Side-chain swaps in a nanobody against a Bacteroidota HxlR-type protein

The target is an HTH hxlR-type domain-containing protein from Bacteroidota.

Target sequence: MATRKSDTVSKQTILALRDAIELLSGKWKFCILNHLRTNGVMRFKDLQEHAKGISPKVLSKELQELEDNLLITRTVNSTKPITVSYSLTEHALESYPVLESLIEFGQKHRDKIKDK

Starting nanobody binder, numbered sequentially along the chain: QVQLVESGGGLVQVGGSLRLSCVVSGSVDKLLLLGWYRQAPGKRREMVADILRSGYAFYAGSVKGRFTISRDNAKKTSYLQMNNVKPEDTGVYYCRLLNGPVYWGQGTQVTVSS

All structures and effects on binding described here come from computation, and none from measurement.

The first trial makes the swap D50Y in the parent sequence, meaning the best binder so far, which here is the starting one. The binder's D50, in CDR2, forms a salt bridge with the target's R37. Placed in the parent sequence, D50Y is predicted to shift binding very unfavorably. The variant has no reliable pose, so its contacts cannot be read. Tyrosine removes the negative charge and adds a large ring, and either could upset a site beside an arginine. The swap is dropped.

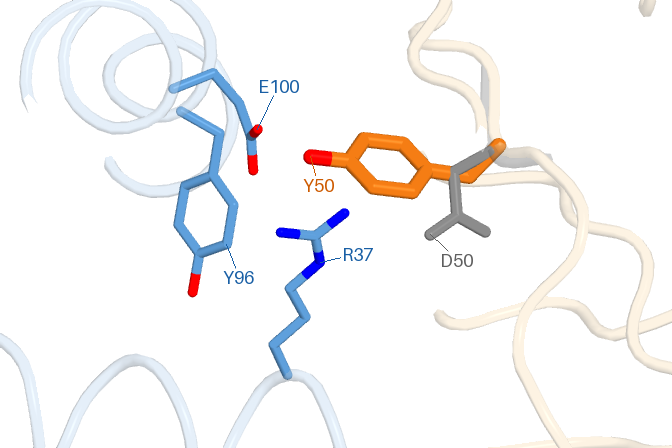
D50Y laid onto the parent's pose, with the old side chain in gray, the new one in orange and the target's R37, Y96 and E100 in blue. These views use one predicted model apiece and draw its polar contacts as dashes; the text goes by what most predictions agree on, which may be fewer bonds.

Trial 2 is L32Y, in CDR1, where the binder's leucine rests against E90 and L93 on a target helix. L32Y appears to have almost no effect on predicted binding. The tyrosine meets the same residues as the leucine, which suggests that there is room for a ring but that this one finds nothing new to hold. The parent sequence stays as it is.

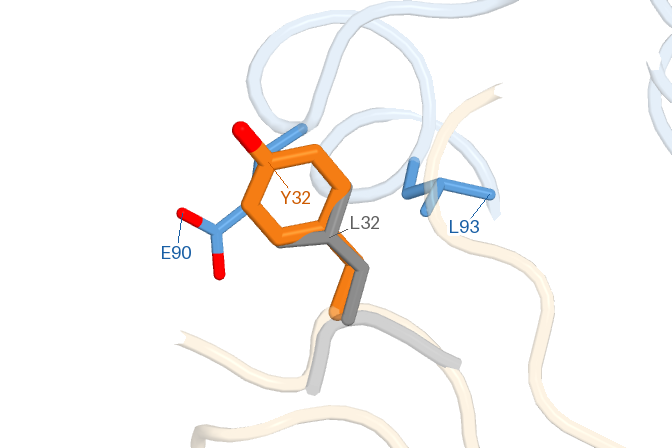
L32Y beside the target's E90 and L93.

Trial 3 is F58K+P101L. The binder's F58, in CDR2, lies against the target's Y96, P97 and E100, and its P101, in CDR3, touches the target's V41. The binder bearing both swaps is predicted to engage the target far less tightly than the parent sequence does. L101 still touches V41. K58 keeps contact with Y96 and forms a salt bridge with E100, but it leaves P97 and brings a positive charge close to the target's R37. The binder's D50 and L52 also gain contact with Y96. Repulsion from R37 may outweigh these gains, though losing the proline at 101 could matter too. Neither swap is kept.

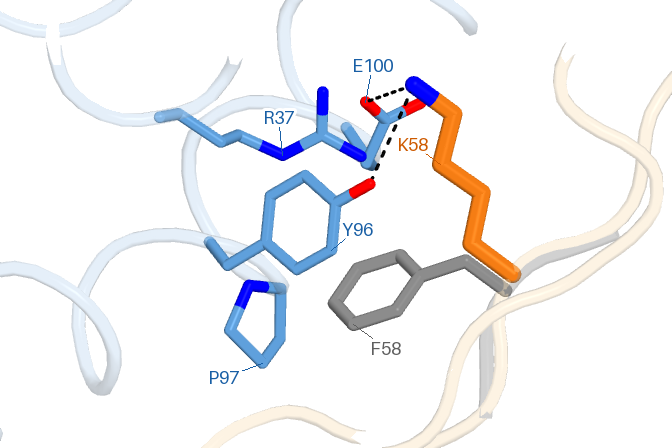
F58K among the target's R37, Y96, P97 and E100.

Trial 4 is Y56H+G100K. The binder's Y56, in CDR2, sits on the target's P97, while its G100, in CDR3, only grazes the target's G40, V41, S87 and L88. In the parent sequence, this pair shifts computed binding sharply for the worse. H56 stays on P97, and K100 makes a backbone-to-backbone hydrogen bond with V41. These contacts do not explain the decline. A smaller ring at 56 or a less flexible CDR3 might, but the trial cannot separate them, and both swaps are discarded.

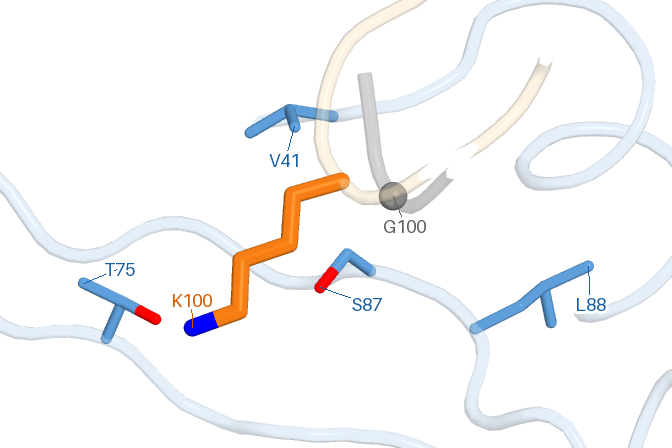
G100K near the target's V41, T75, S87 and L88.

Trial 5 is L98Y, at a CDR3 leucine that leans on the target's R37. The swap appears to impair predicted binding. Yet the tyrosine keeps R37, reaches the target's G40, L88 and L93, and hydrogen bonds to the backbone of L88, while the binder's D50 gains a hydrogen bond to the target's Y96. More contact is not always a better fit. The ring may be awkward to accommodate, though the contacts do not show this. Leucine stays.

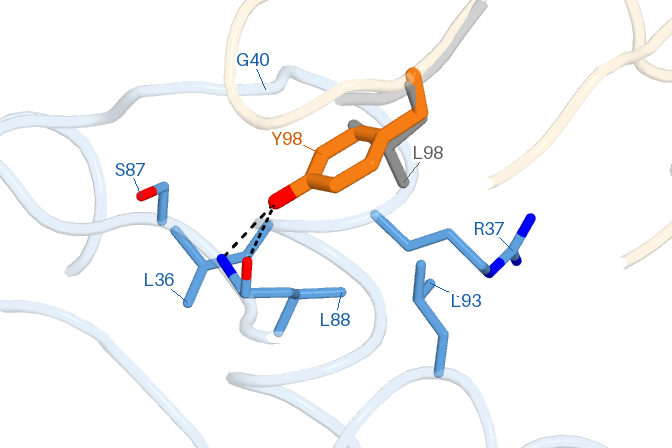
L98Y with the target's L36, R37, G40, S87, L88 and L93.

Trial 6 is D50S, again replacing the binder aspartate that pairs with the target's R37. The binder bearing it is expected to engage the target much less tightly than the parent sequence does, and it cannot be placed on the target with confidence. Serine is small, so bulk alone cannot account for both this result and D50Y. What the two share is the loss of the carboxylate, which is probably what this position needs. Aspartate stays.

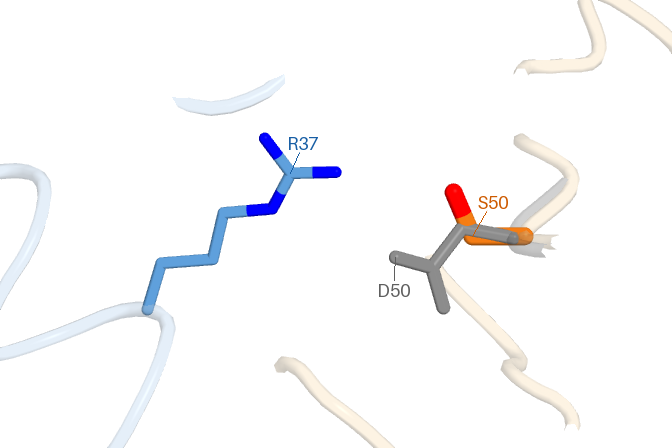
D50S laid onto the parent's pose, next to the target's R37.

Trial 7 is G100V, changing only the CDR3 glycine that skims the target's G40, V41, S87 and L88. Placed in the parent sequence, it moves predicted binding far in the unfavorable direction. V100 settles against the target's V41, the binder's P101 loses that contact, and the binder's V102 now meets the target's G40. This reshuffling suggests that the loop must shift to admit a side chain. Glycine takes little space and allows backbone angles that other residues resist, and either property could also explain trial 4. The swap is not kept.

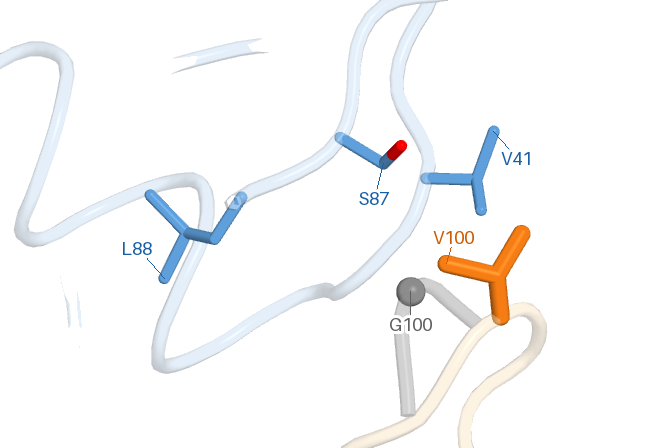
G100V beside the target's V41, S87 and L88.

Trial 8 is F58P, replacing the CDR2 ring that covers the target's Y96, P97 and E100. F58P appears to improve predicted binding. The proline touches Y96 and E100 but not P97, which the binder's L52 also leaves. Meanwhile, the binder's L33 and D50 close in on Y96, and D50 hydrogen bonds to it. A compact, rigid, uncharged residue may let its neighbors settle around the target's tyrosine. That hydrogen bond cannot be the whole story, since it also forms in the weaker variant of trial 5. F58P joins the parent sequence.

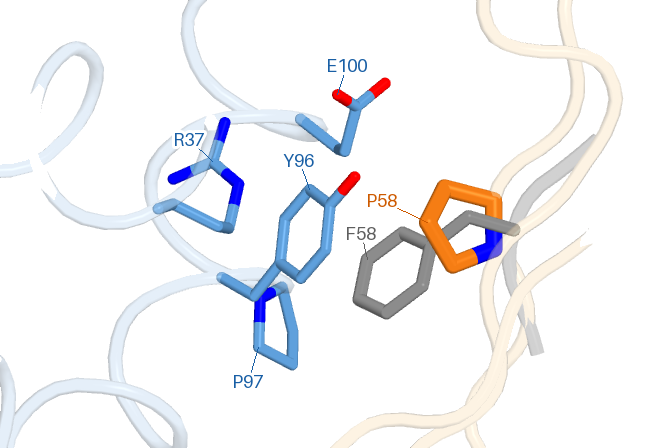
F58P with the target's R37, Y96, P97 and E100.

Trial 9 is P58G+R96L. The binder's P58 touches the target's Y96 and E100. Its R96, in CDR3, hydrogen bonds to the backbone of the target's R37 and T38 and rests on T38. The binder bearing this pair is predicted to hold the target far less tightly than the parent sequence does, and no dependable pose emerges. Leucine cannot replace arginine's hydrogen bonds, and glycine gives up proline's rigidity and contact surface. Either loss could be responsible, and neither swap is carried forward.

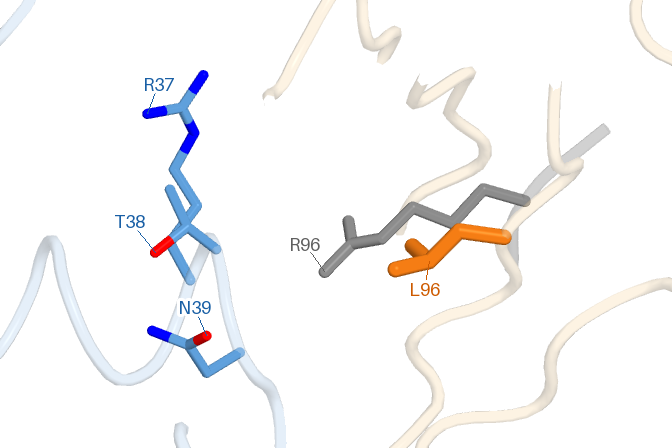
R96L near the target's R37, T38 and N39.

Trial 10 is L52V+G100L. The binder's L52, in CDR2, now lies against the target's L93 and Y96, and its G100 still just brushes the target around V41 and S87. Together the swaps shift computed binding very unfavorably, leaving the pose uncertain. Valine may be too short to cover the helix, but G100V has already suggested that a side chain at 100 is costly by itself, so little can be concluded about L52V. Both are dropped.

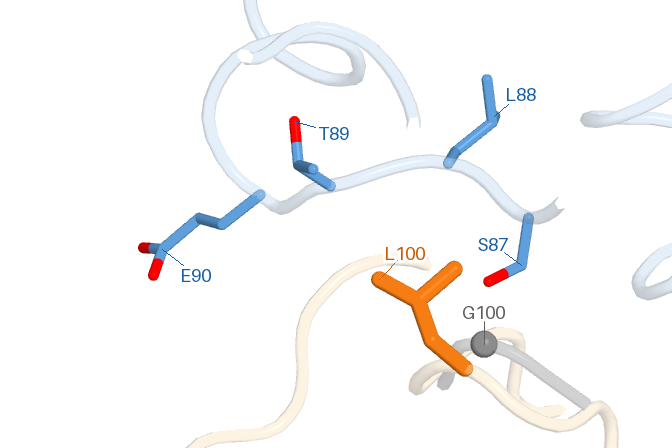
G100L near the target's S87, L88, T89 and E90.

Trial 11 is L32W+Y56W. The binder's L32 touches the target's E90 and L93, and its Y56 now spans the target's Y96, P97 and E100. The pair appears to improve predicted binding. W32 keeps the leucine's partners and adds the target's T89, W56 covers the same residues as the tyrosine, and the binder's L52 moves from Y96 back to P97. The broad tryptophan rings plausibly bury more of the helical surface, although neither swap can be credited alone. Both enter the parent sequence.

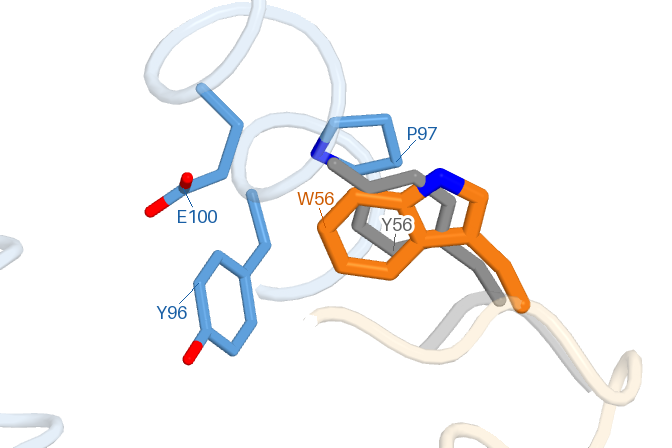
Y56W against the target's Y96, P97 and E100.

Trial 12 is L33P, at a CDR1 leucine in contact with the target's R37, L93 and Y96. The binder bearing it is expected to engage the target far more weakly than the parent sequence does, and its placement is unreliable. Leucine here links R37 to the helix carrying L93 and Y96. Proline probably lacks that reach and may also distort the backbone, so its benefit at 58 does not transfer. Leucine stays.

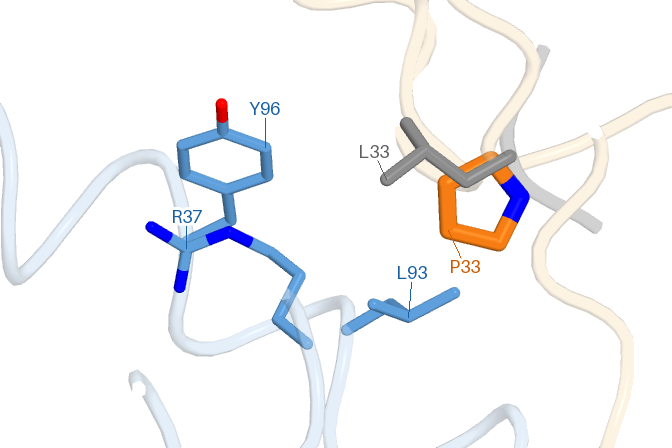
L33P laid onto the parent's pose, among the target's R37, L93 and Y96.

Trial 13 is W32Y+W56R. The binder's W32 covers the target's T89, E90 and L93, and its W56 covers the target's Y96, P97 and E100. In the parent sequence, these swaps shift predicted binding unfavorably. Y32 retains only E90, and R56 only P97, with no salt bridge to E100. The binder's L52 gains the target's E94, while its V102 loses the target's G40. Reduced coverage of the helix is a likely cause, though it cannot be assigned to one position. Both tryptophans stay.

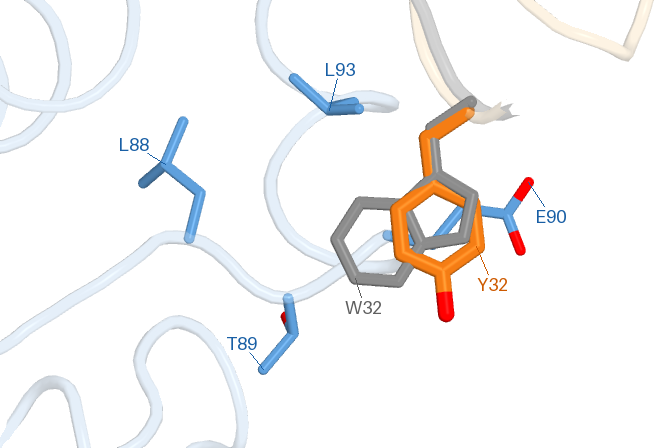
W32Y with the target's L88, T89, E90 and L93.

Trial 14 is G100W+V102S, both in CDR3. The binder's G100 makes only glancing contact with the target's G40, V41, S87 and L88, and its V102 touches G40. The pair appears to impair predicted binding severely, and yields no trustworthy pose. Serine removes some nonpolar surface, but the largest side chain replacing the glycine is a sufficient suspect, given the earlier swaps at 100. Neither is kept.

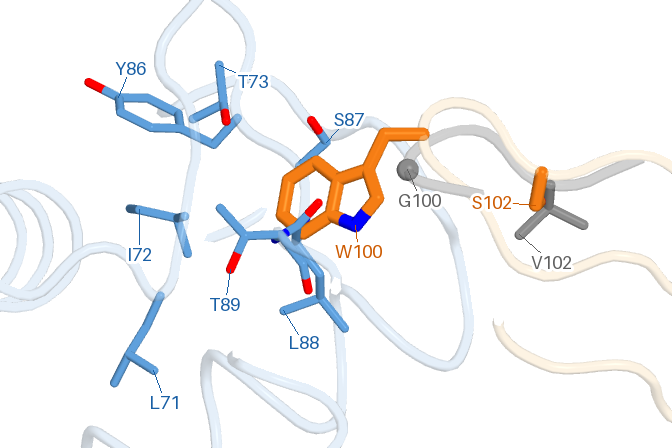
G100W+V102S laid onto the parent's pose, near the target's L71, I72, T73 and Y86 through T89.

Trial 15 is D50G+P58G. In this parent, the binder's D50 lies against the target's Y96 and hydrogen bonds to it, and its P58 touches the target's Y96 and E100. The binder bearing both glycines is predicted to engage the target far less tightly than the parent sequence does, with no well-defined pose. Removing both side chains probably leaves Y96 poorly supported and loosens CDR2. The other swaps at 50 were costly alone, so the share due to P58G is unknown. The parent sequence is unchanged.

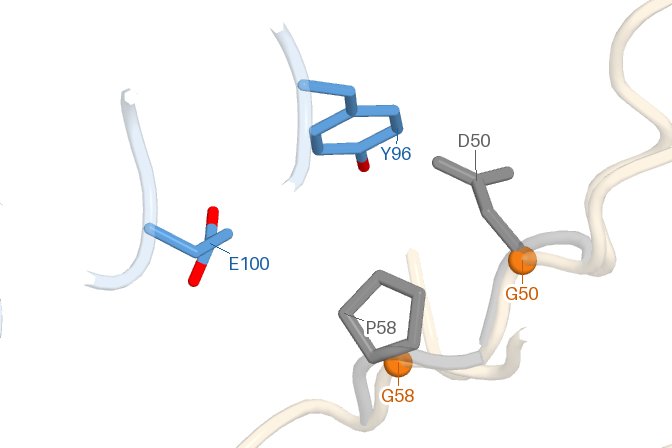
D50G+P58G laid onto the parent's pose, beside the target's Y96 and E100.

Trial 16 is W32L+L98Y. The binder's W32 rests on the target's T89, E90 and L93, and its L98 on the target's R37 and L93. Placed in the parent sequence, the pair shifts computed binding unfavorably. L32 loses T89, while Y98 again adds G40 and L88 and hydrogen bonds to the L88 backbone. Because L98Y was unfavorable alone, this result does not isolate the value of W32. Both swaps are dropped.

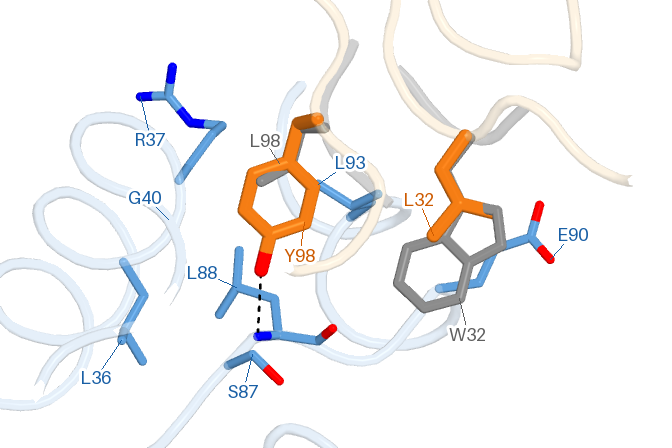
W32L+L98Y with the target's L36, R37, G40, S87, L88, E90 and L93.

The best design overall is the starting binder with L32W+Y56W+F58P. It is predicted to bind better than the start, and its interface is modelled with confidence.

Final sequence: QVQLVESGGGLVQVGGSLRLSCVVSGSVDKLWLLGWYRQAPGKRREMVADILRSGWAPYAGSVKGRFTISRDNAKKTSYLQMNNVKPEDTGVYYCRLLNGPVYWGQGTQVTVSS

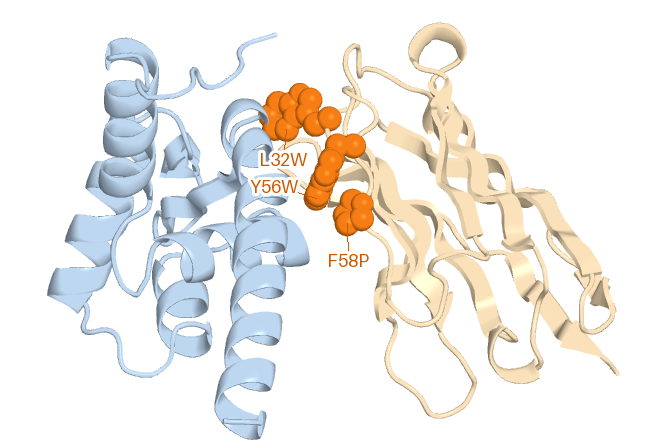
The whole final complex, with the target in pale blue, the binder in pale orange and the side chains that differ from the start as orange spheres.

The predictions favor a binder that covers the target's helical face from E90 to E100 while also holding the region around R37. In the center, they favor aspartate at binder position 50, which pairs with the target's R37 at the start and hydrogen bonds to its Y96 in the final design. Around it they favor leucines at 33 and 98 and a compact proline at 58. Tryptophans at 32 and 56, supported as a pair, spread over the helix, with the binder's L52 on the target's L93 and P97.

The binder's R53 forms a salt bridge with the target's E90, and its R96 hydrogen bonds to the backbone of the target's R37 and T38. Its P101 and V102 touch the target's loop at V41 and G40. These are sensible to retain, though none is tested alone, and R53 is never changed.

The predictions argue against removing the acid at binder position 50, adding a side chain at 100, or placing proline at 33 or tyrosine at 98. More tentatively, they discourage a positive charge at 58, close to the target's R37. An extra hydrogen bond or salt bridge appears to be worth having only when the surrounding fit is preserved.